Designing a minibinder against a HEAT domain containing protein from Desulfovibrionales

The target, a HEAT domain containing protein: MSRKVKKDILRLLEQSDSQEVEKVLRPFPPEKVLPGLFAGLLSTKEKVKWNAVVGFGAVVDSLAAESLEKARIVMRRFMWMLNDESGGIGWGVPESMGEIMAVNPHLATEYHQILISYLREEENEKDNFLEYAPLRRGAFWGIARLAQGNELLAKKAWPKVKKTFREELDPYILAYSLLYAKEIGLHIPRKFPFPLGFKVHIFWNRQFWDISFGELIDFKL

The starting binder, 67 residues long: MREEELEKRVDPEVLERLKLSMGEEQFQAFLDFLDRKGVSVEDFGDEPFEVLVDLVEDYMDYLQSQR

Backbone model:
Amino acid sequence: MSRKVKKDILRLLEQSDSQEVEKVLRPFPPEKVLPGLFAGLLSTKEKVKWNAVVGFGAVVDSLAAESLEKARIVMRRFMWMLNDESGGIGWGVPESMGEIMAVNPHLATEYHQILISYLREEENEKDNFLEYAPLRRGAFWGIARLAQGNELLAKKAWPKVKKTFREELDPYILAYSLLYAKEIGLHIPRKFPFPLGFKVHIFWNRQFWDISFGELIDFKL
Amino acid sequence: MREEELEKRVDPEVLERLKLSMGEEQFQAFLDFLDRKGVSVEDFGDEPFEVLVDLVEDYMDYLQSQR
């Protein structure tokens, strides 16, 4: 694996506005970009991490157009990275799965149930549930993003997501559940564990927001 | 490799992220894996983040091969 190519992609992710990442990356051969995107997910620079997520959508969509099986290999690598036995970090992976499925309907059809399985433990499911909250935040972001691209498939997550409005203690999981509900046109209850003035720092619609729960409920970002 | 040796080469914020993601047991196993590979501080060169990423990928591949 070429470290120079990885470093060049990381620099592009850092330098690009998030609204331009797809345009900047699509001209490159997808297989040359992917290693840099995987590395970008591990970055502590939030711009780099989120630009890697955005990049995965465009790049894996291009890869799927060349070879659907190669795109499936990327999805299976993500699933491995989220497996407890992998030693994998998994950081940014559920977000990237959601972004890819928002852009590519074929991969959404094949993999949406996997992403949904990460959200909440259920009696009749294998334990895919992401117990580590930072990864689970990503899965909720991913489902909200999927709703923008593939509403009907994303709606299948509603039984798990709706419980968030009564039970959730993680403000980011709750914020992403609100984004999801707004995307699928569901009524958002005003009652939750956090004051409406509580602020979160989120990435949505290719930009960063510092926004309160009250604002998140009342406005469409 | 000992954690303190890794701290000399890797940005502390990156290392903290890695430790939190892996958990204590997996992080120690990762360090043991690096020892078995003979990885030293000098192997990080001028690209410590990129080298760390490659080593984590190698560790994940190693664990997958053991299944």

The site on the target combines basic helix residues (Arg3, Lys6, Lys7, Arg77), nonpolar ones (Leu10, Phe38, Ala39, Leu42, Trp80, Met81), loop residues Ser43 and Thr44, and a glycine-rich loop from Asp84 to Trp91. The binder meets it mainly through helices 2 and 4.

Nothing here is measured in a laboratory: structures are predicted, and every outcome is computed from them. Each round alters the template, the best design so far.

Problem 1. In binder helix 4, Val51 rests against target Arg3, and Val53 against target Ala39 and Leu42. What does V51I+V53A do?

Solution. The pair is strongly disfavored by the calculation, and the starting design remains the template. The binder cannot be placed reliably, so there are no contacts to show which substitution is responsible.

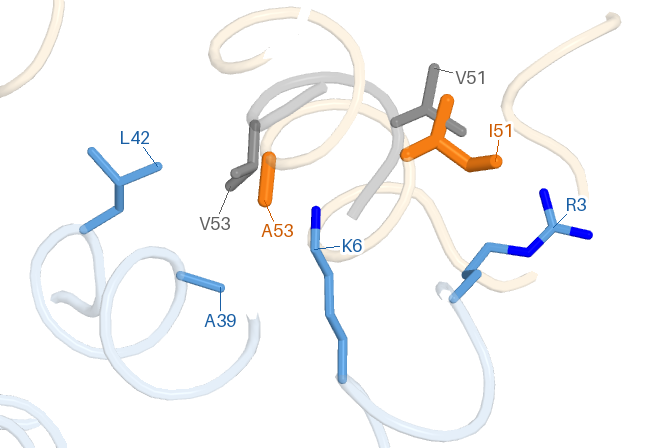
V51I+V53A near target Arg3, Lys6, Ala39 and Leu42, with old side chains gray, new ones orange and target residues blue. Each close-up shows one of several predicted models, with close polar atoms joined by dashes; the text goes by what most predictions agree on, which may be fewer bonds.

Problem 2. Binder Met60, in helix 4, touches target Gly88 and makes a backbone hydrogen bond to target Trp80. How does M60N fare?

Solution. It comes out far behind in the prediction and is dropped. No dependable binding arrangement emerges. A short, polar amide is probably a poor substitute for methionine's nonpolar chain here.

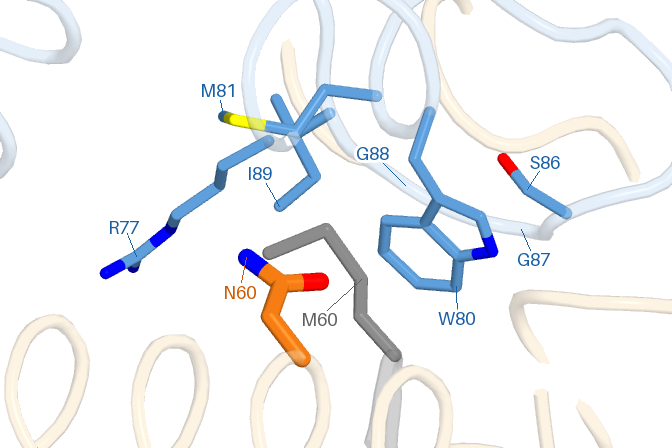
M60N among target Trp80, Met81 and Ser86 to Ile89.

Problem 3. Binder Ser21, in helix 2, touches target Ile89, while Val53 meets target Ala39 and Leu42. What follows from S21Q+V53A?

Solution. The calculation strongly favors the pair, which becomes the template. Gln21 hydrogen-bonds to the backbone of target Gly90 and Trp91 and lies against that tryptophan, while Ala53 keeps only Ala39. Binder Met22, Glu47 and Glu50 gain contacts, though helix 4 loses some with target Ser86 to Gly88. Glutamine's longer reach to the loop backbone plausibly explains the gain, but neither substitution is tested alone.

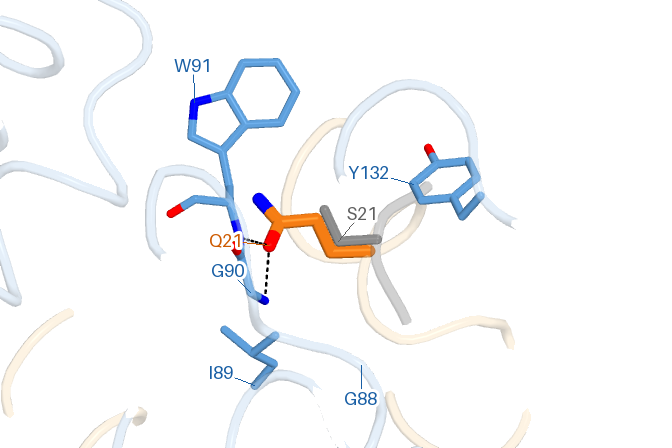
S21Q beside target Ile89, Gly90, Trp91 and Tyr132.

Problem 4. In binder helix 2, Leu20 grazes target Tyr132 and Met22 leans on target Ile89. Where does L20R+M22I land?

Solution. It lands far behind in the prediction, leaving the template unchanged. Arg20 still only brushes Tyr132, Ile22 still meets Ile89, and binder Leu63 picks up target Gly87. These contacts do not explain the drop.

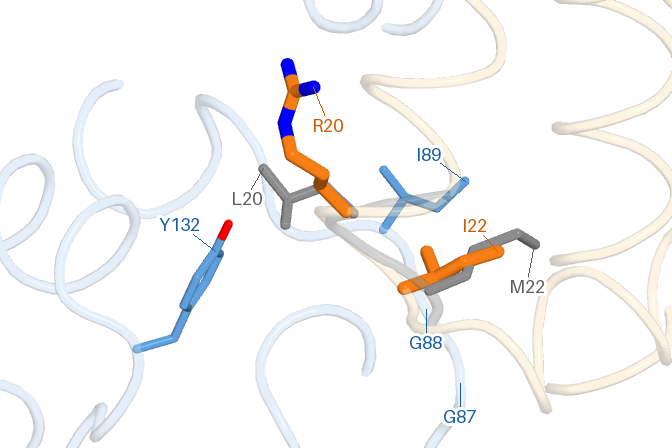
L20R+M22I with target Gly87, Gly88, Ile89 and Tyr132.

Problem 5. Binder Asp61, in helix 4, forms a salt bridge with target Arg77. What is the effect of D61Q?

Solution. It is heavily disfavored by the calculation and set aside. Gln61 finds no lasting partner, and binder Gln64 loses its hydrogen bond to Arg77 too. The negative charge seems to secure this end of the helix against the arginine.

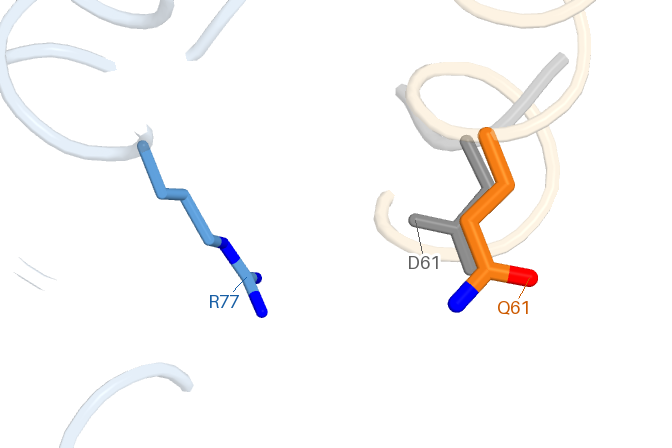
D61Q opposite target Arg77.

Problem 6. Binder Val51 sits against target Arg3. How does V51E compare with the template?

Solution. It comes out far behind, with no trustworthy placement predicted, and is discarded. An acid beside an arginine looks attractive, yet proximity does not guarantee a salt bridge. Valine's compact shape may be what fits, which would also agree with round 1.

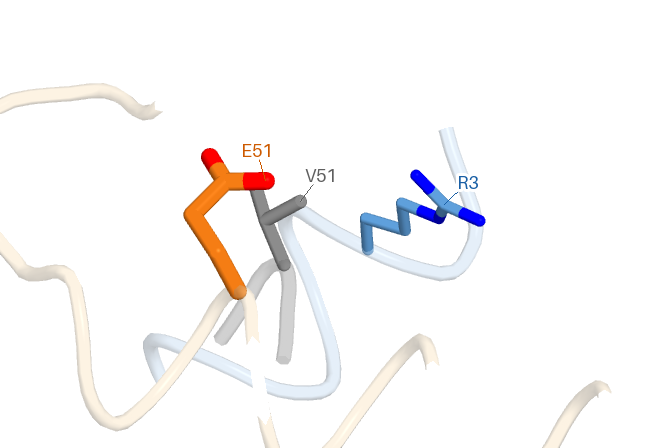
V51E next to target Arg3.

Problem 7. Binder Gln26, in helix 3, touches target Gly87, and Glu57, in helix 4, has a salt bridge with target Arg77. What happens with Q26K+E57F?

Solution. The pair comes out ahead in the prediction and is carried forward. Lys26 keeps Gly87 and hydrogen-bonds to the backbone of target Asp84. Phe57 settles against target Phe38, Leu42 and Met81. Covering that nonpolar patch may outweigh the lost salt bridge, although the lysine's share cannot be separated.

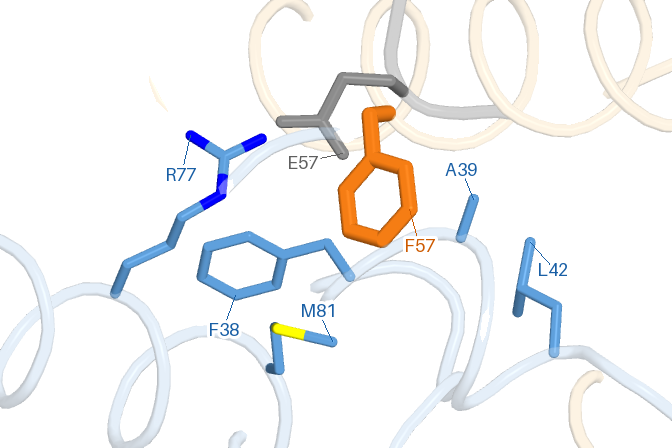
E57F with target Phe38, Leu42, Arg77 and Met81.

Problem 8. Binder Ser40 lies in a loop without persistent contact with the target. Does S40T change anything?

Solution. The two designs come out about level in the prediction, so the template stays. Thr40 is likewise unengaged, which probably explains the indifference, though binder Arg17 regains a hydrogen bond to the target Ser43 backbone, lost in round 7.

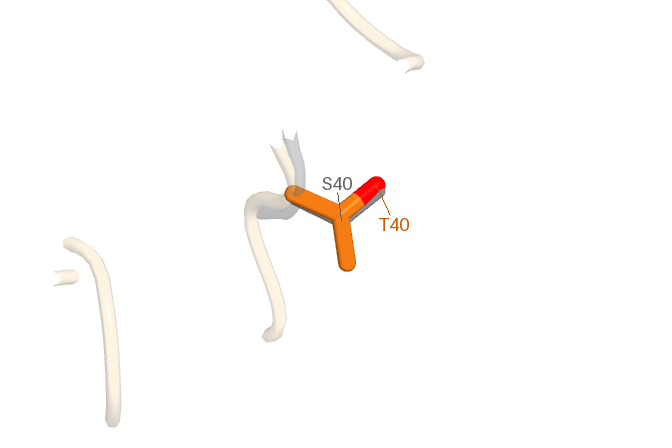
S40T, with no target residue near enough to draw.

Problem 9. Binder Met22 contacts target Ile89, and Glu47, in a binder loop, contacts target Lys7. How does M22I+E47D perform?

Solution. The calculation strongly disfavors it, and it is not kept. Ile22 touches target Gly87, Gly88 and Ile89, and Asp47 forms a salt bridge with Lys7, while binder Leu20 leaves target Trp91. The contacts offer no clear cause. M22I is shared with round 4, so branching close to the helix backbone is a suspect.

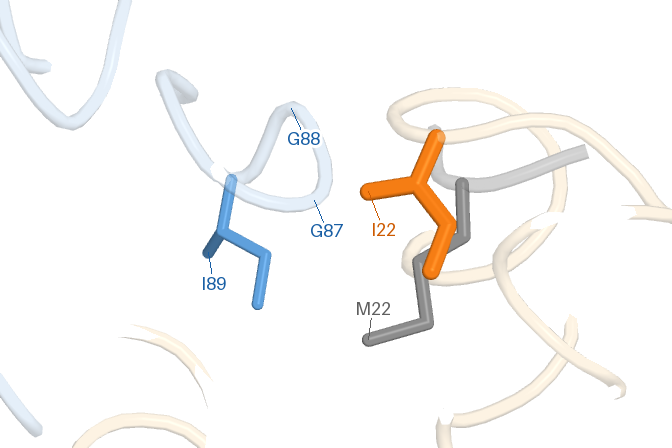
M22I against target Gly87, Gly88 and Ile89.

Problem 10. Binder Gln21 touches target Ile89 and Trp91 and bonds to the Gly90 and Trp91 backbone. Binder Met60 touches target Met81 and Ile89 and has its backbone bond to Trp80. What comes of Q21E+M60H?

Solution. The variant falls far behind in the prediction, and the template holds. Glu21 touches and hydrogen-bonds to Trp91 but loses the backbone bonds. His60 keeps Trp80 and Ile89 but not Met81, and binder Arg67 loses its salt bridge to target Glu85. Both substitutions could contribute.

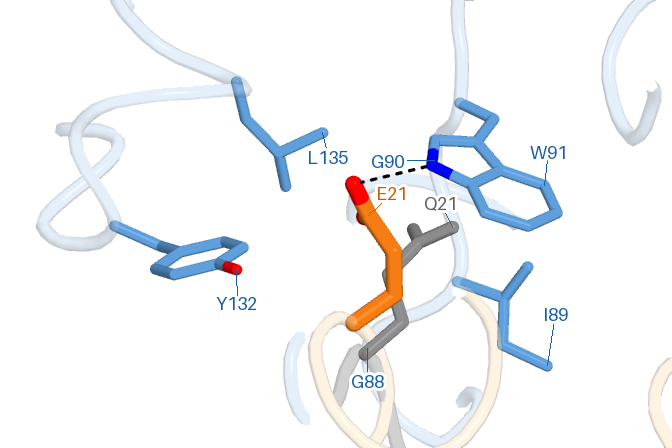
Q21E near target Ile89, Gly90, Trp91 and Tyr132.

Problem 11. Binder Met22 lies on target Ile89, and Gln64, in helix 4, on target Trp80. What does M22Y+Q64I bring?

Solution. It is sharply disfavored by the calculation and left behind. Tyr22 keeps Ile89 and hydrogen-bonds to the target Gly87 backbone, and Ile64 stays on Trp80. However, binder Gln21 and Met60 lose their backbone bonds with target Trp91 and Trp80, respectively. The bulky ring may disturb the fit against the loop, but Q64I could also be responsible.

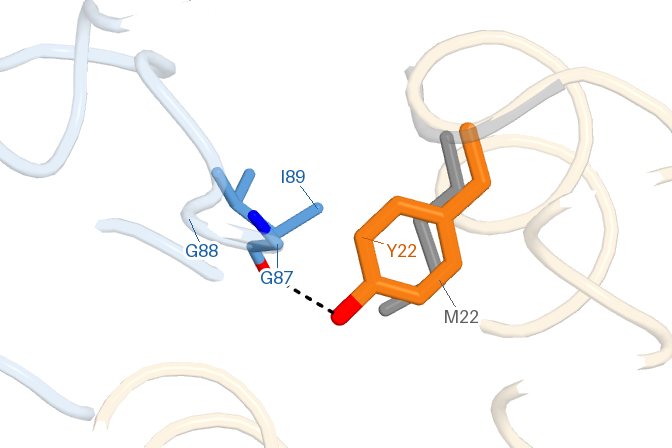
M22Y alongside target Gly87, Gly88 and Ile89.

Problem 12. Binder Met60 contacts target Met81 and Ile89, with a backbone hydrogen bond to Trp80. How does M60L turn out?

Solution. It is favored by the calculation and enters the template. Leu60 retains the Trp80 bond and Met81, and touches target Ser86 in place of Ile89. Binder Leu20 and Lys26 gain backbone hydrogen bonds with target Tyr132 and Ser86, respectively. Considering asparagine and histidine earlier, this position appears to prefer a nonpolar chain, and the less flexible leucine may seat it better.

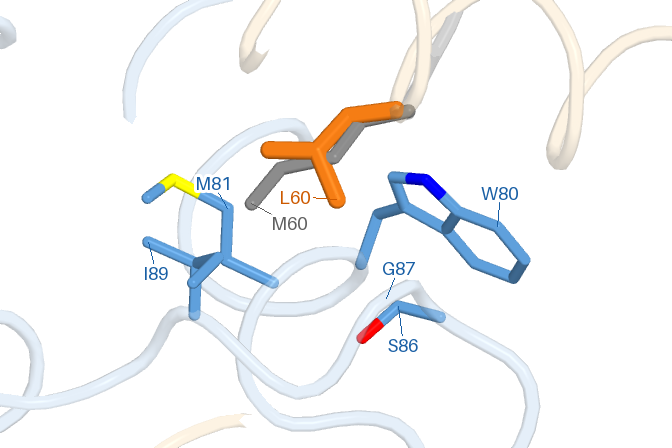
M60L amid target Trp80, Met81, Ser86 and Ile89.

Problem 13. Binder Met22 touches target Ile89, and Asp61 pairs with target Arg77. What is the result of M22Q+D61H?

Solution. The pair trails far behind in the prediction and is rejected. The modelled complex is too uncertain to read contacts from. Removing the charge of Asp61 might suffice, as in round 5, so little can be inferred about Gln22.

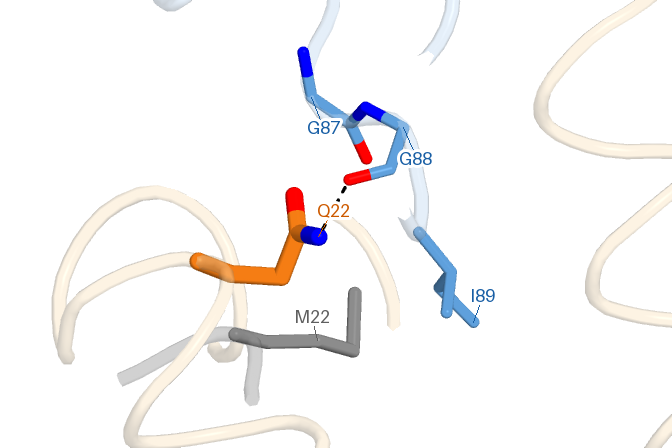
M22Q by target Gly87, Gly88 and Ile89.

Problem 14. Binder Gln21 still rests on target Ile89 and Trp91 and bonds to the Gly90 and Trp91 backbone. What does Q21E do alone?

Solution. It is disfavored by the calculation, so glutamine stays. Glu21 keeps only its packing against Trp91, and binder Leu20 loses target Trp91 and Tyr132. Glutamate has nearly the same shape but lacks the amide's hydrogen bond donor, which the loop backbone probably needs.

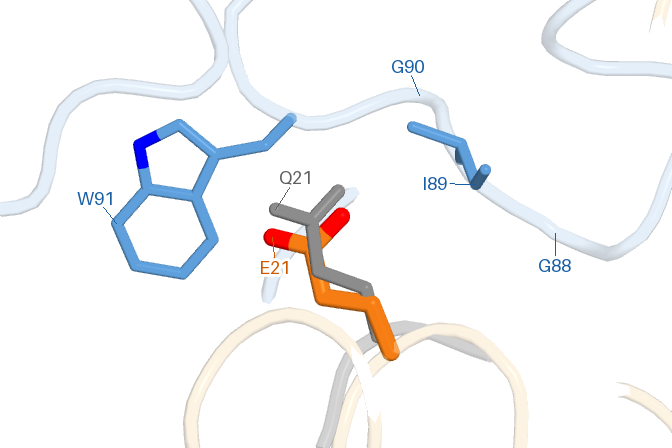
Q21E facing target Gly88 to Trp91.

Problem 15. In binder helix 2, Val14 touches target Thr44 and Met22 touches target Ile89. How does V14R+M22N fare?

Solution. It comes out far behind in the prediction, without a credible docking, and is dropped. Both substitutions put polar groups where nonpolar ones meet the target, and either could be the cause.

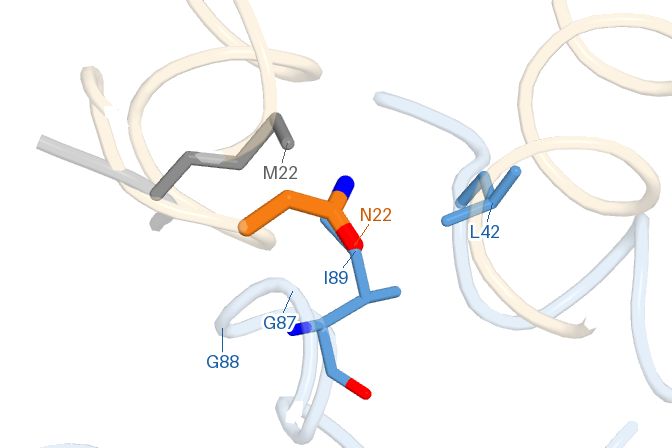
M22N, laid onto the earlier design's pose, with target Leu42 and Gly87 to Ile89.

Problem 16. Binder Val56, in helix 4, contacts target Leu42 and Ile89. What follows from V56L?

Solution. It comes out ahead in the prediction and becomes the template. Leu56 keeps both partners, while binder Phe57 shifts from Leu42 to Ile89 and binder Leu18 leaves Ile89. The longer side chain probably fills the nonpolar space between the target's helix and loop more fully.

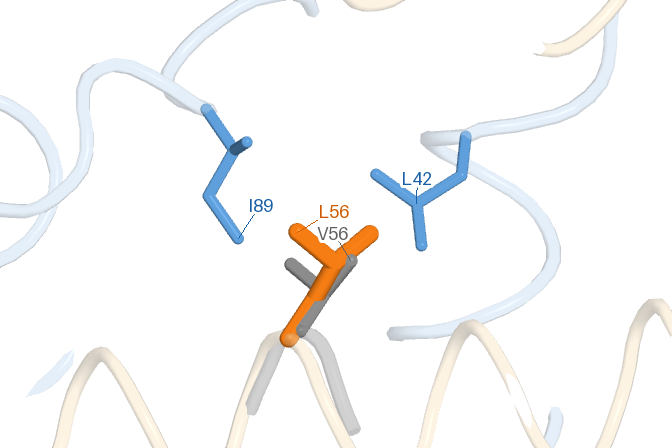
V56L with target Leu42 and Ile89.

Problem 17. Binder Arg17, in helix 2, hydrogen-bonds to the target Ser43 backbone and touches Thr44 and Trp91. Binder Tyr59, in helix 4, touches target Gly87. What happens with R17E+Y59G?

Solution. The calculation strongly disfavors the pair, and the template stands. The binder docks differently, with Glu17 forming a salt bridge to target Arg190 and Gly59 making no stable contact. Charge reversal, loss of the ring and glycine's tendency to loosen helices could each undermine the original arrangement.

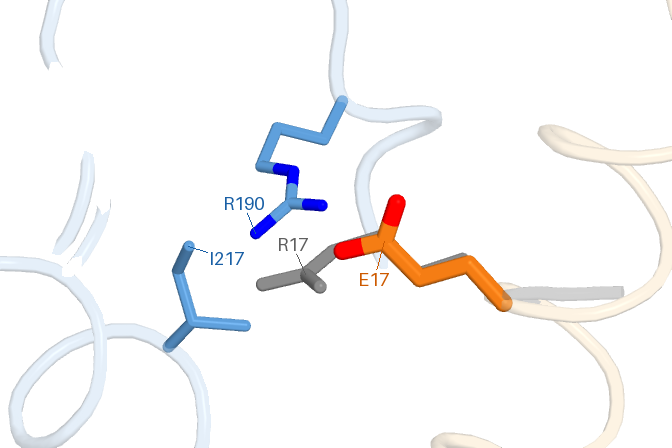
R17E, with the old binder laid onto the new pose, near target Arg190 and Ile217.

The best design is that of round 16. It carries S21Q+Q26K+V53A+V56L+E57F+M60L and comes out far ahead of the start, with a confidently predicted interface.

Its sequence: MREEELEKRVDPEVLERLKLQMGEEKFQAFLDFLDRKGVSVEDFGDEPFEVLADLLFDYLDYLQSQR

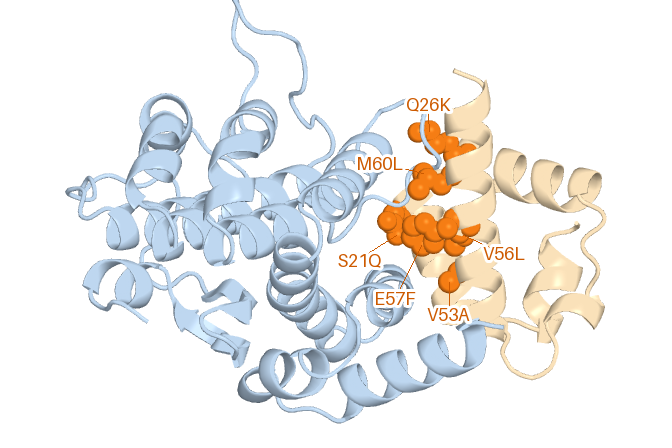
The whole final complex, target pale blue and binder pale orange, with side chains that differ from the start as orange spheres.

Against this target, the predictions favor a nonpolar face on binder helix 4. Phe49, Ala53, Leu56, Phe57 and Leu60 together cover target Leu10, Phe38, Ala39, Leu42, Trp80, Met81 and Ile89, with the leucines at 56 and 60 each supported by a lone substitution. At the edges, they favor valine at 51 against target Arg3 and an acid at 61 opposite target Arg77. Binder Asp54 pairs with target Arg3 and Lys6, though it, like Phe49, is never varied.

Along the target's glycine-rich loop, the predictions favor a neutral glutamine at binder position 21 that reaches the backbone. Binder Arg17, Met22 and Lys26 also meet this loop, but are tested only in pairs. Every pair that replaces Met22 falls far behind, so methionine is the cautious choice.

The changes to avoid, by these calculations, are glutamate at binder position 21 or 51, a polar side chain at 60, and loss of the negative charge at 61.